Reading an antibody interface with a helix-turn-helix protein

An isoleucine on one of the target's helices is the landmark of this site, touched by both chains of the starting antibody Fv. The target is a helix-turn-helix domain-containing protein from Sinorhizobium. Every structure here, and every gain, loss or tie, is a computational estimate rather than a measurement.

Target sequence: MRRSQADKDVDATVGTNIRRFREISGISQKKLGDAIGVTFQQVQKYESGKDRISASKLVETARALGCDLNSLFAGIEIGDVTLAFPDHSTAALKLAANFDRIASSEQRAAIVLLVAALATPKNKPQLGIGPFRHWQFRDELSRSAA

Starting antibody: VH: QVQLQESGPGLVKPSETLSLTCTVSGFSVSDYNLHWVRQAPGKGLEWLGVIAKSGFTFYNTPFTSRLTISVDTSKNQFSLKLSSVTAADTAVYYCARRDETYFDHWGQGTLVTVSS VL: EIVLTQSPDFQSVTPKEKVTITCRASQSVSSRLHWYQQKPDQSPKLLIKHASTLHSGIPSRFSGSGSGTDFTLTINSLEAEDAATYYCQQFQYLPWTFGQGTKLEIK

Backbone model:
């Protein structure tokens, strides 16, 4: 299988994140393999980055591990491609960054309810209602908003 | 016999770092996933985070920028550091061991008060 | 994040009564839910694992049921020592979360 070094770096990072969340969840490579329909040897290859994992298997993996799909991409740099994704406004990104610094869970919950009450229903994407997902590393998104 | 015991200062000033140590006996810290859970006075349990046997960590969302969980295998201890504390961080702090999916052993808990 | 909402928040009960505590998850957690008991000034203690499996050493008057989003803890004949706060906890999705607790008091 021909892979560039950049592809190998991404696959290795995804594999490390799979292993991280599997170990945090406390399940074996065999149990993960059973859950996503592959052998434990194939799970080992995914976790080491030796084999590329398909998008469908990655979704199954996130479901089996009980983690957000975006978490499996933690640590992957997104250069100038932020312009290729739907962005939040600068004000929205500043709000999100400050929200995470609110220590009181009650105050955070109140703000969520207030914002939901004030928001108009979100329009569906006009084009490309495909598999596109909102994904982010909370801290990375906050810093990149500048 | 499996035991966990929290230790550390009972009083921490606002903006400083809360630092706690969990000393364990009857098992090695390198063999289990180890957790911190806290409980504000009169409130419910709040899961803070975990360190896996391999050293991977995961922290609950509100704590991702302030919390560090680490292990010292030579002392058979694991620790919590929570930076930039406020009065909202006043709580009883528990360390806990996970067997498979559940917390089978807990420390007795230690109250940490954040006050001037 | 999965929110677990318990009902009731508190209940004052007479010994020997049957007590039912519910836990509702904001989305399905399958059967990956545990119940803990916490007596005053004590650490939590595991009662029920995987929604319905009684933990070793726990009296048979405790039982658990449910899957998906709706879960129930039942104490079939309440004893005075059961005065405590009860928490459900899900382990299907990170971060792990607890319900807000249900406090039982003896009349």
């Amino acid at each position: 299988m021909r892979r560039s070094q950049a592809d190998k770096d991404v696959d290795a990072t995804v594999g490390t994140n799979i292993r991280r969340f599997r170990e945090i969840s406390g399940i074996s490579q065999k149990k993960l393999g059973d859950a996503i329909g592959v052998t434990f040897q194939q799970v080992q290859k995914y976790e080491s980055g030796k084999d590329r994992i398909s998008a469908s298997k990655l979704v199954e993996t996130a479901r089996a591990l009980g983690c957000d799909l975006n978490s499996l991409f933690a640590g992957i740099e997104i250069g100038d491609v932020t312009l290729a994704f739907p962005d939040h406004s600068t004000a929205a990104l500043k709000l999100a960054a400050n929200f995470d610094r609110i220590a009181s869970s009650e105050q955070r919950a109140a703000i969520v309810l207030l914002v939901a009450a004030l928001a108009t229903p979100k329009n569906k994407p006009q084009l490309g209602i495909g598999p596109f997902r909102h994904w982010q590393f909370r801290d990375e998104l906050s810093r990149s908003a500048a | 016999q499996v035991q966990l015991q929290e230790s550390g200062p009972g009083l921490v000033k606002p903006s400083e770092t809360l630092s706690l140590t969990c000393t364990v006996s009857g098992f090695s810290v390198s063999d289990y996933n180890l957790h911190w859970v806290r409980q504000a006075p009169g409130k419910g349990l709040e899961w803070l985070g975990v360190i896996a046997k391999s050293g991977f960590t995961f922290y609950n969302t509100p704590f991702t920028s302030r919390l560090t969980i680490s292990v010292d295998t030579s002392k058979n201890q694991f620790s919590l550091k929570l930076s930039s504390v406020t009065a909202a961080d006043t709580a009883v702090y528990y360390c806990a061991r996970r067997d498979e999916t559940y917390f089978d052993h807990w420390g007795q808990g230690t109250l940490v008060t954040v006050s001037s | 994040e999965i929110v677990l909402t318990q009902s009731p928040d508190f209940q004052s009960v007479t010994p020997k009564e049957k007590v039912t505590i519910t836990c509702r998850a904001s989305q399905s957690v399958s059967s990956r839910l545990h119940w803990y008991q916490q007596k005053p000034d004590q650490s939590p203690k595991l009662l029920i694992k995987h929604a319905s499996t009684l933990h070793s050493g726990i009296p048979s008057r405790f039982s658990g049921s449910g899957s998906g989003t709706d879960f129930t803890l039942t104490i079939n004949s309440l004893e005075a020592e059961d005065a405590a706060t009860y928490y459900c906890q899900q382990f299907q999705y990170l971060p792990w979360t607890f319900g807000q607790g249900t406090k039982l008091e003896i009349k």

Numbering runs sequentially along each chain, without an antibody numbering scheme. The landmark, target Ile24, lies against heavy-chain Val50 and Phe58 and light-chain Leu94, and the latter two also cover target Phe21. Heavy-chain Asn33 and Ser54 hydrogen-bond to target Glu23, while the light chain reaches a target loop at Gly66.

Trial 1. Following heavy-chain R98H, how does the binder compare with the baseline, the best design so far?

Result: It is predicted to bind comparably, so the starting design stays. Arg98, in CDR-H3, hydrogen-bonds to the backbone of target Ile24, whereas histidine only grazes target Ile24, Ser25 and Gly26. The antibody shifts, and a new bond from light-chain Arg32 to the backbone of target Ala64 may offset the loss.

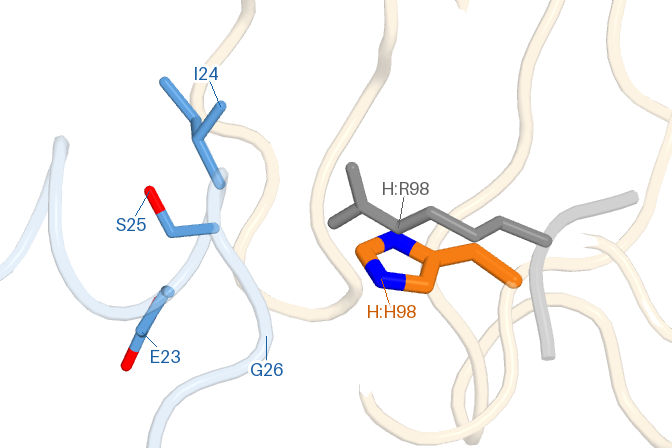
Heavy-chain R98H near target Ile24, Ser25 and Gly26, with the old side chain gray, the new one orange and target residues blue. Here and below, any dashes link polar atoms that lie close in one sampled model; the text goes by what most predictions agree on, which may be fewer bonds.

Trial 2. Would heavy-chain F56G be a gain or a loss for binding?

Result: A large predicted loss. Phe56, in CDR-H2, lies across target Thr16, Arg19, Arg20 and Glu23, and the variant yields no reliable bound structure. Even charged residues have carbon stems on which a ring can rest, and glycine presumably leaves that surface bare.

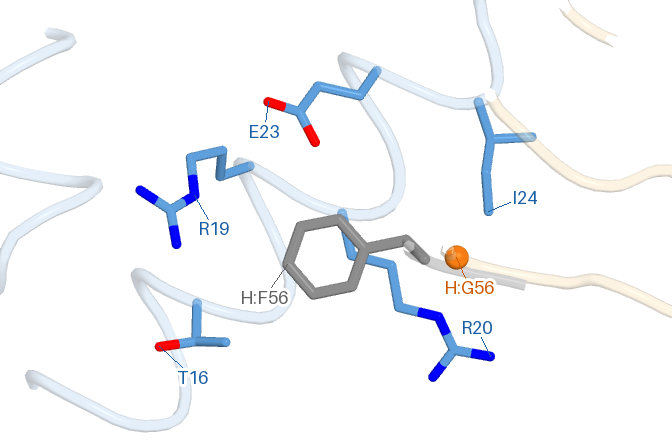
Heavy-chain F56G with target Thr16, Arg19, Arg20 and Glu23.

Trial 3. What is the net effect of heavy-chain V50W?

Result: A large net loss in computed binding. Val50, in CDR-H2, sits against target Ile24, and with tryptophan the antibody cannot be placed with confidence. Both side chains are hydrophobic, so the likely problem is too much bulk in a snug space.

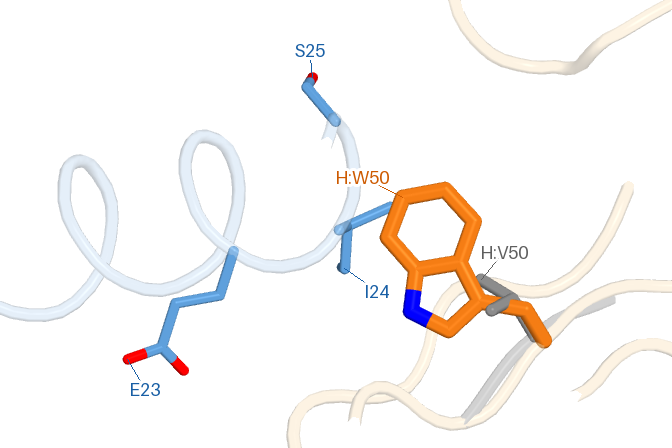
Heavy-chain V50W laid onto the earlier pose, beside target Glu23, Ile24 and Ser25.

Trial 4. Is binding increased, decreased or unchanged by heavy-chain R98Q?

Result: Increased, by prediction, and the mutation joins the baseline. Glutamine keeps the hydrogen bond to the backbone of target Ile24 with a shorter, neutral side chain. As the antibody resettles, light-chain Arg32 and Gln92 bond to the backbones of target Ala64 and Arg63, respectively. Heavy-chain Phe56 leaves target Thr16 and Arg19, and the heavy-chain Thr57 backbone loses its bond to target Arg20. Perhaps glutamine lets the light chain approach without giving up the bond that histidine loses.

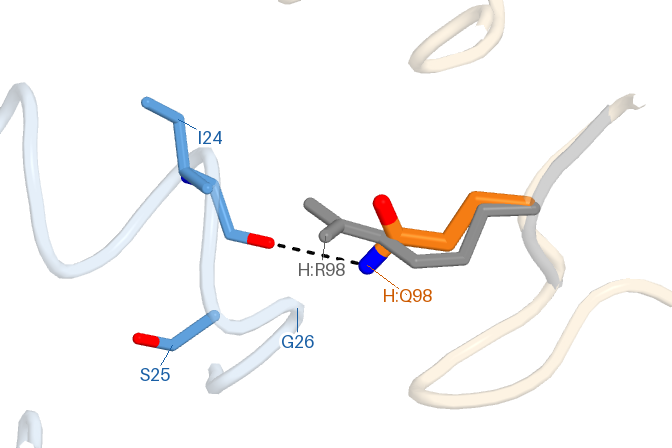
Heavy-chain R98Q near target Ile24, Ser25 and Gly26, with the old binder laid onto the new pose.

Trial 5. Following light-chain R32K, how does the binder compare with the baseline?

Result: It is predicted to bind better and becomes the baseline. Arg32, in CDR-L1, bonds to the backbone of target Ala64, which lysine merely brushes. The pose moves, and light-chain Gln92 loses its bond to target Arg63. These lost contacts do not explain the gain.

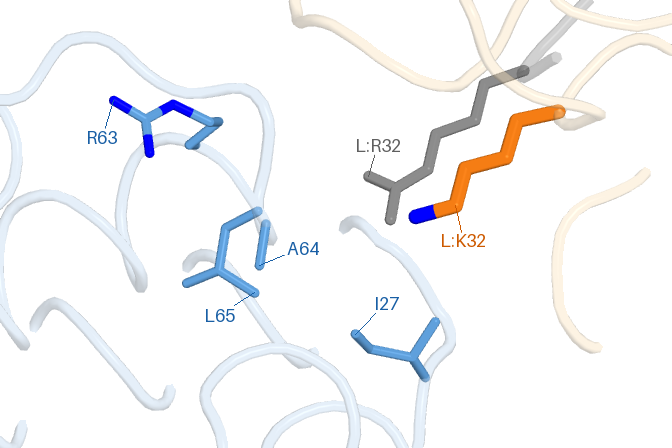
Light-chain R32K with target Ile27, Arg63, Ala64 and Leu65.

Trial 6. Would heavy-chain A52F be a gain or a loss?

Result: A large loss in modelled binding. Ala52, in CDR-H2, now makes only faint contact with target Glu23 and Ile24, and phenylalanine gives no dependable complex. Faint contact need not mean spare room, and the ring probably crowds the helix.

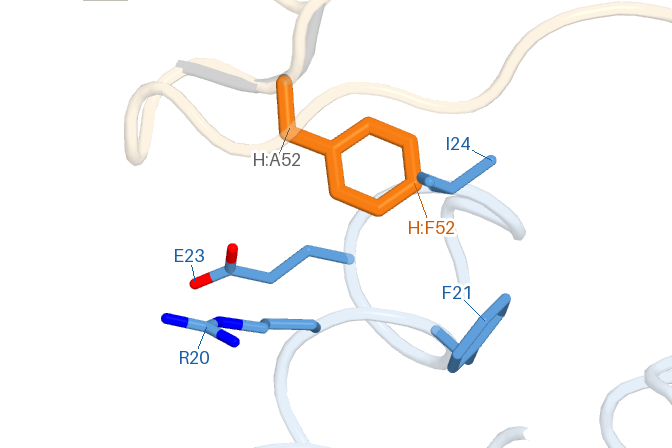
Heavy-chain A52F overlaid on the earlier pose, with target Arg20, Phe21, Glu23 and Ile24.

Trial 7. What is the net effect of giving the baseline heavy-chain F56E?

Result: A large predicted net loss. In this baseline, the ring rests on target Arg20, Phe21 and Ile24, and the glutamate variant finds no convincing pose. Although a carboxylate could pair with the arginine, it likely makes a poor cover for the nonpolar neighbours.

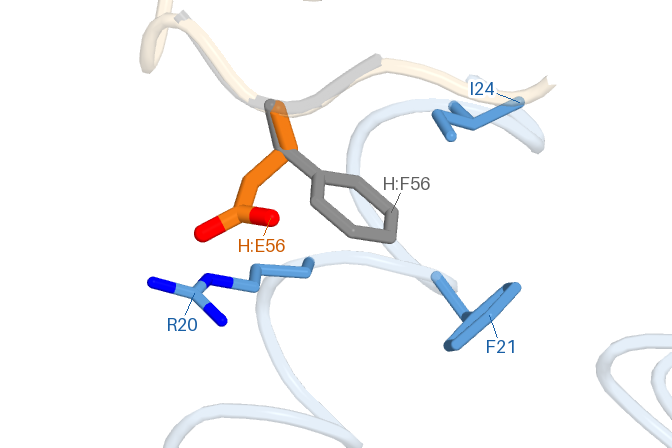
Heavy-chain F56E overlaid on the earlier pose, with target Arg20, Phe21 and Ile24.

Trial 8. Does heavy-chain F56L leave binding increased, decreased or unchanged?

Result: Sharply decreased, as computed. Leucine lies against target Arg19 and Arg20, giving up the ring's contacts with target Phe21 and Ile24. The altered pose restores the bond from heavy-chain Thr57 to target Arg20 but breaks the backbone bond between light-chain Leu94 and target Gly66. Hydrophobicity alone seems insufficient, and a broad, flat shape may matter.

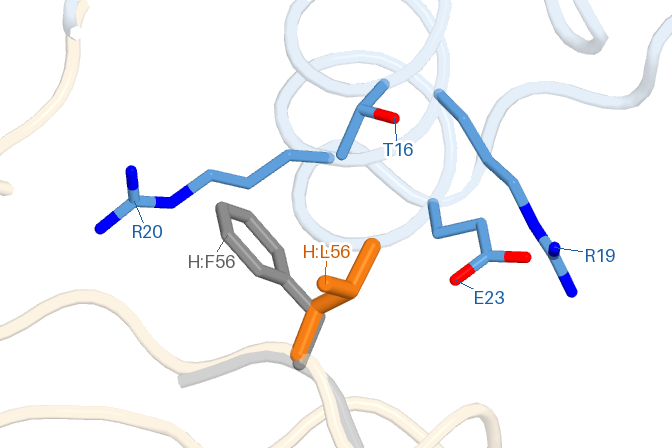
Heavy-chain F56L near target Thr16, Arg19, Arg20 and Glu23, with the old binder laid onto the new pose.

Trial 9. With heavy-chain F56K, how does the binder compare with the baseline?

Result: It is expected to bind far worse. The ring's seat on target Arg20, Phe21 and Ile24 gives way to an uncertain placement. Lysine offers no flat face and would bring positive charge near target arginines, either of which could hurt.

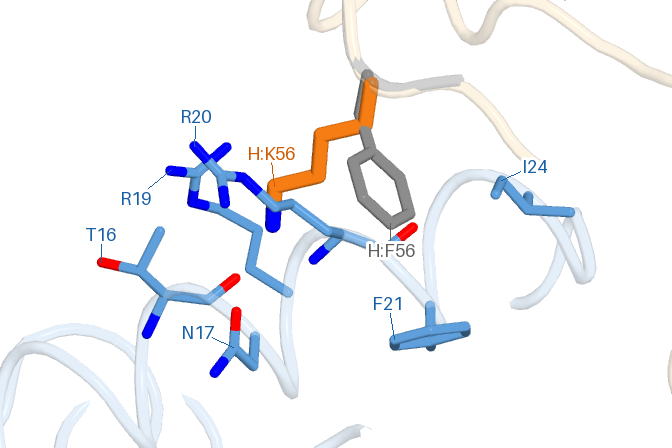
Heavy-chain F56K overlaid on the earlier pose, with target Arg19, Arg20, Phe21 and Ile24.

Trial 10. Would heavy-chain E100I be a gain or a loss?

Result: Neither one, by prediction, so the baseline keeps glutamate. Both side chains at this CDR-H3 position only skim target Ser25 and Gly26. The pose adjusts, and light-chain Gln92 regains its bond to the backbone of target Arg63 without clear benefit. The position appears too peripheral for this change in chemistry to matter much.

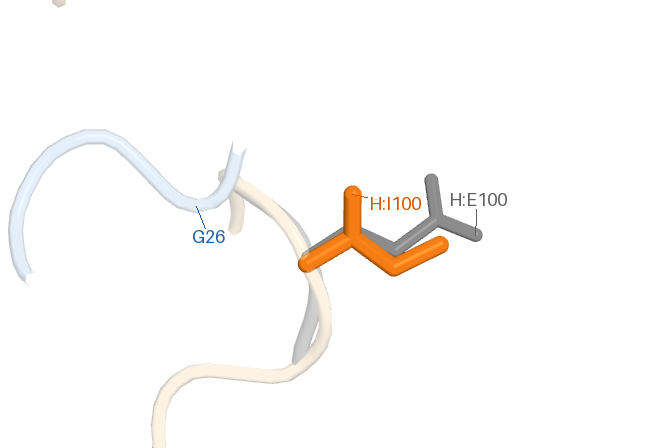
Heavy-chain E100I near target Gly26, with the old binder laid onto the new pose.

Trial 11. What is the net effect of light-chain W96L?

Result: A net loss in predicted binding. Trp96, in CDR-L3, lightly touches target Ile24 and Ser25, while leucine makes no lasting contact. Heavy-chain Phe56 slides from target Phe21 to Arg19, and heavy-chain Asn33 gains a bond to the backbone of target Ile24. The large indole may support the shape of the interface more than its light touch suggests.

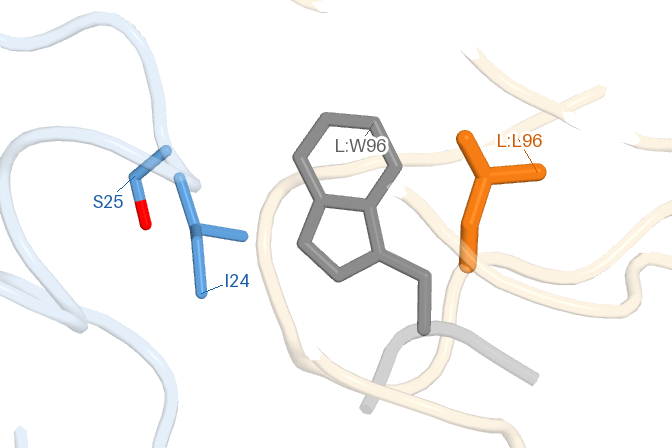
Light-chain W96L with target Ile24 and Ser25.

Trial 12. Is binding increased, decreased or unchanged by light-chain L94S?

Result: Decreased in the model. The backbone of this CDR-L3 residue still bonds to that of target Gly66 despite a shift in pose, but serine loses leucine's packing against target Phe21 and Ile24. It is probably too short to cover that nonpolar patch.

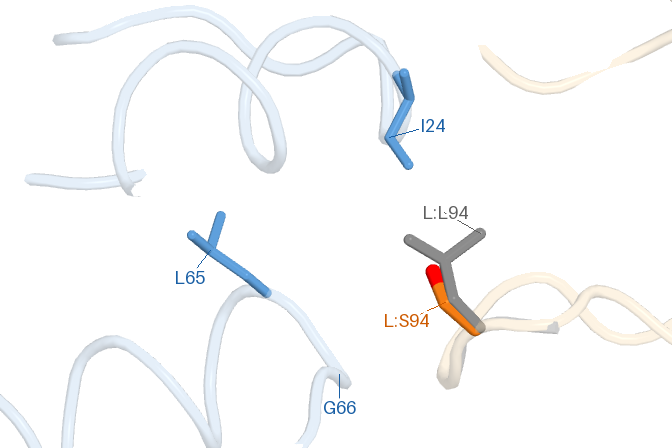
Light-chain L94S near target Ile24, Leu65 and Gly66, with the old binder laid onto the new pose.

Trial 13. Following light-chain Y93P, how does the binder compare with the baseline?

Result: It is predicted to bind worse. Proline rests on target Gly66 as tyrosine does. In the new pose, light-chain Gln92 even bonds to the backbone of target Ala64 and meets target Leu65 and Gly66. The contacts leave the loss unexplained, though proline's constrained backbone could strain CDR-L3.

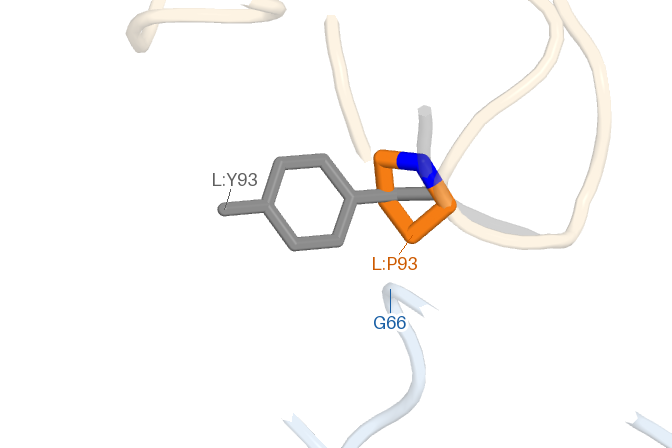
Light-chain Y93P near target Gly66, with the old binder laid onto the new pose.

Trial 14. Would heavy-chain F56Y be a gain or a loss?

Result: A computed loss, though milder than those of the earlier replacements here. Tyrosine keeps contact with target Arg20 and Ile24 but loses target Phe21. The shifted antibody adds bonds from heavy-chain Asn33 and light-chain Gln92 to the backbones of target Ile24 and Arg63, respectively. The ring seems to preserve part of the fit, while the added hydroxyl may disturb its seating.

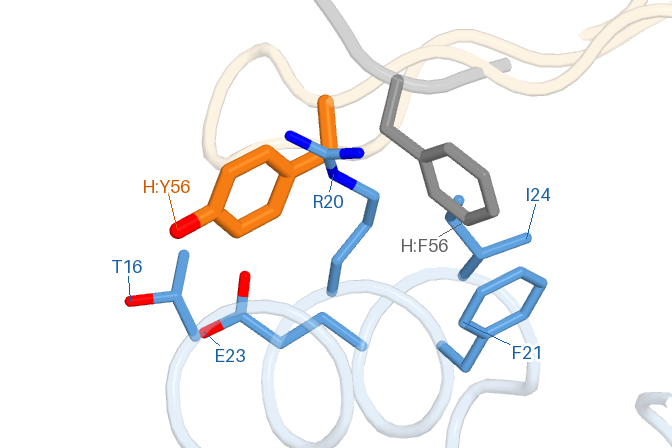
Heavy-chain F56Y with target Arg20, Phe21, Glu23 and Ile24.

Trial 15. What is the net effect of light-chain L94H?

Result: A predicted net gain, and the mutation enters the baseline. Histidine retains leucine's packing against target Phe21 and Ile24 and the backbone bond to target Gly66, and adds a hydrogen bond to target Ser25. Its ring plausibly covers the nonpolar patch while offering a nitrogen to the polar edge. The accompanying shift may also contribute, as heavy-chain Phe56 leaves target Phe21 and Ile24 and returns to target Thr16, Arg19 and Glu23.

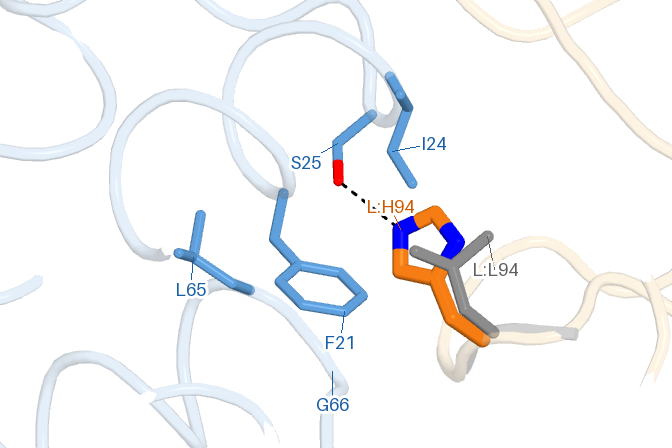
Light-chain L94H near target Phe21, Ile24, Ser25 and Gly66, with the old binder laid onto the new pose.

Trial 16. Does heavy-chain F56R leave binding increased, decreased or unchanged?

Result: Greatly decreased, by prediction. Where phenylalanine spans target Thr16, Arg19, Arg20 and Glu23, arginine lies against the arginines and forms a salt bridge with the glutamate, bringing its positive charge close to target Arg19. As the pose changes, heavy-chain Gln98 moves its bond from the backbone of target Ile24 to that of Ser25, and heavy-chain framework residue Thr61 leaves target Asp87 and His88. Heavy-chain Asn33 and Ala52 gain contacts with target Ile24. Repulsion and the missing ring likely outweigh the additions.

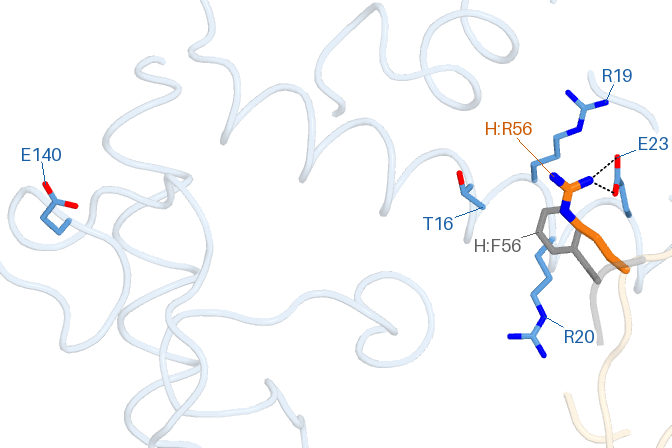
Heavy-chain F56R with target Thr16, Arg19, Arg20 and Glu23.

The best design overall carries heavy-chain R98Q and light-chain R32K/L94H. It is predicted to bind far better than the start, with moderate confidence in the modelled interface.

Final antibody: VH: QVQLQESGPGLVKPSETLSLTCTVSGFSVSDYNLHWVRQAPGKGLEWLGVIAKSGFTFYNTPFTSRLTISVDTSKNQFSLKLSSVTAADTAVYYCARQDETYFDHWGQGTLVTVSS VL: EIVLTQSPDFQSVTPKEKVTITCRASQSVSSKLHWYQQKPDQSPKLLIKHASTLHSGIPSRFSGSGSGTDFTLTINSLEAEDAATYYCQQFQYHPWTFGQGTKLEIK

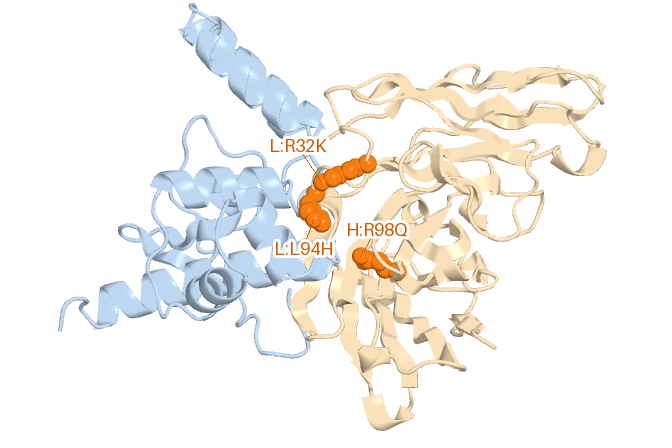
The whole final complex, with the target pale blue, the binder pale orange and side chains that differ from the start as orange spheres.

The predictions favor a binder that covers target Phe21 and Ile24 and hydrogen-bonds around them. Heavy-chain Val50 and Phe58 supply nonpolar cover, while heavy-chain Asn33 and Ser54 bond to target Glu23, though of these only Val50 is tested. Light-chain position 94 does best with histidine, which both packs and bonds, and heavy-chain position 98 with glutamine, a neutral partner for the target backbone. Heavy-chain position 56 prefers phenylalanine's plain ring to every replacement tried. In the light chain, Tyr93 and Trp96 are worth keeping, and Lys32 is favored for reasons that remain unclear.

The predictions argue against large rings at heavy-chain positions 50 and 52, charge of either sign at heavy-chain position 56, smaller side chains at light-chain positions 94 and 96, and proline at light-chain position 93. In these models, an extra hydrogen bond or salt bridge does not repay the loss of a well-seated ring.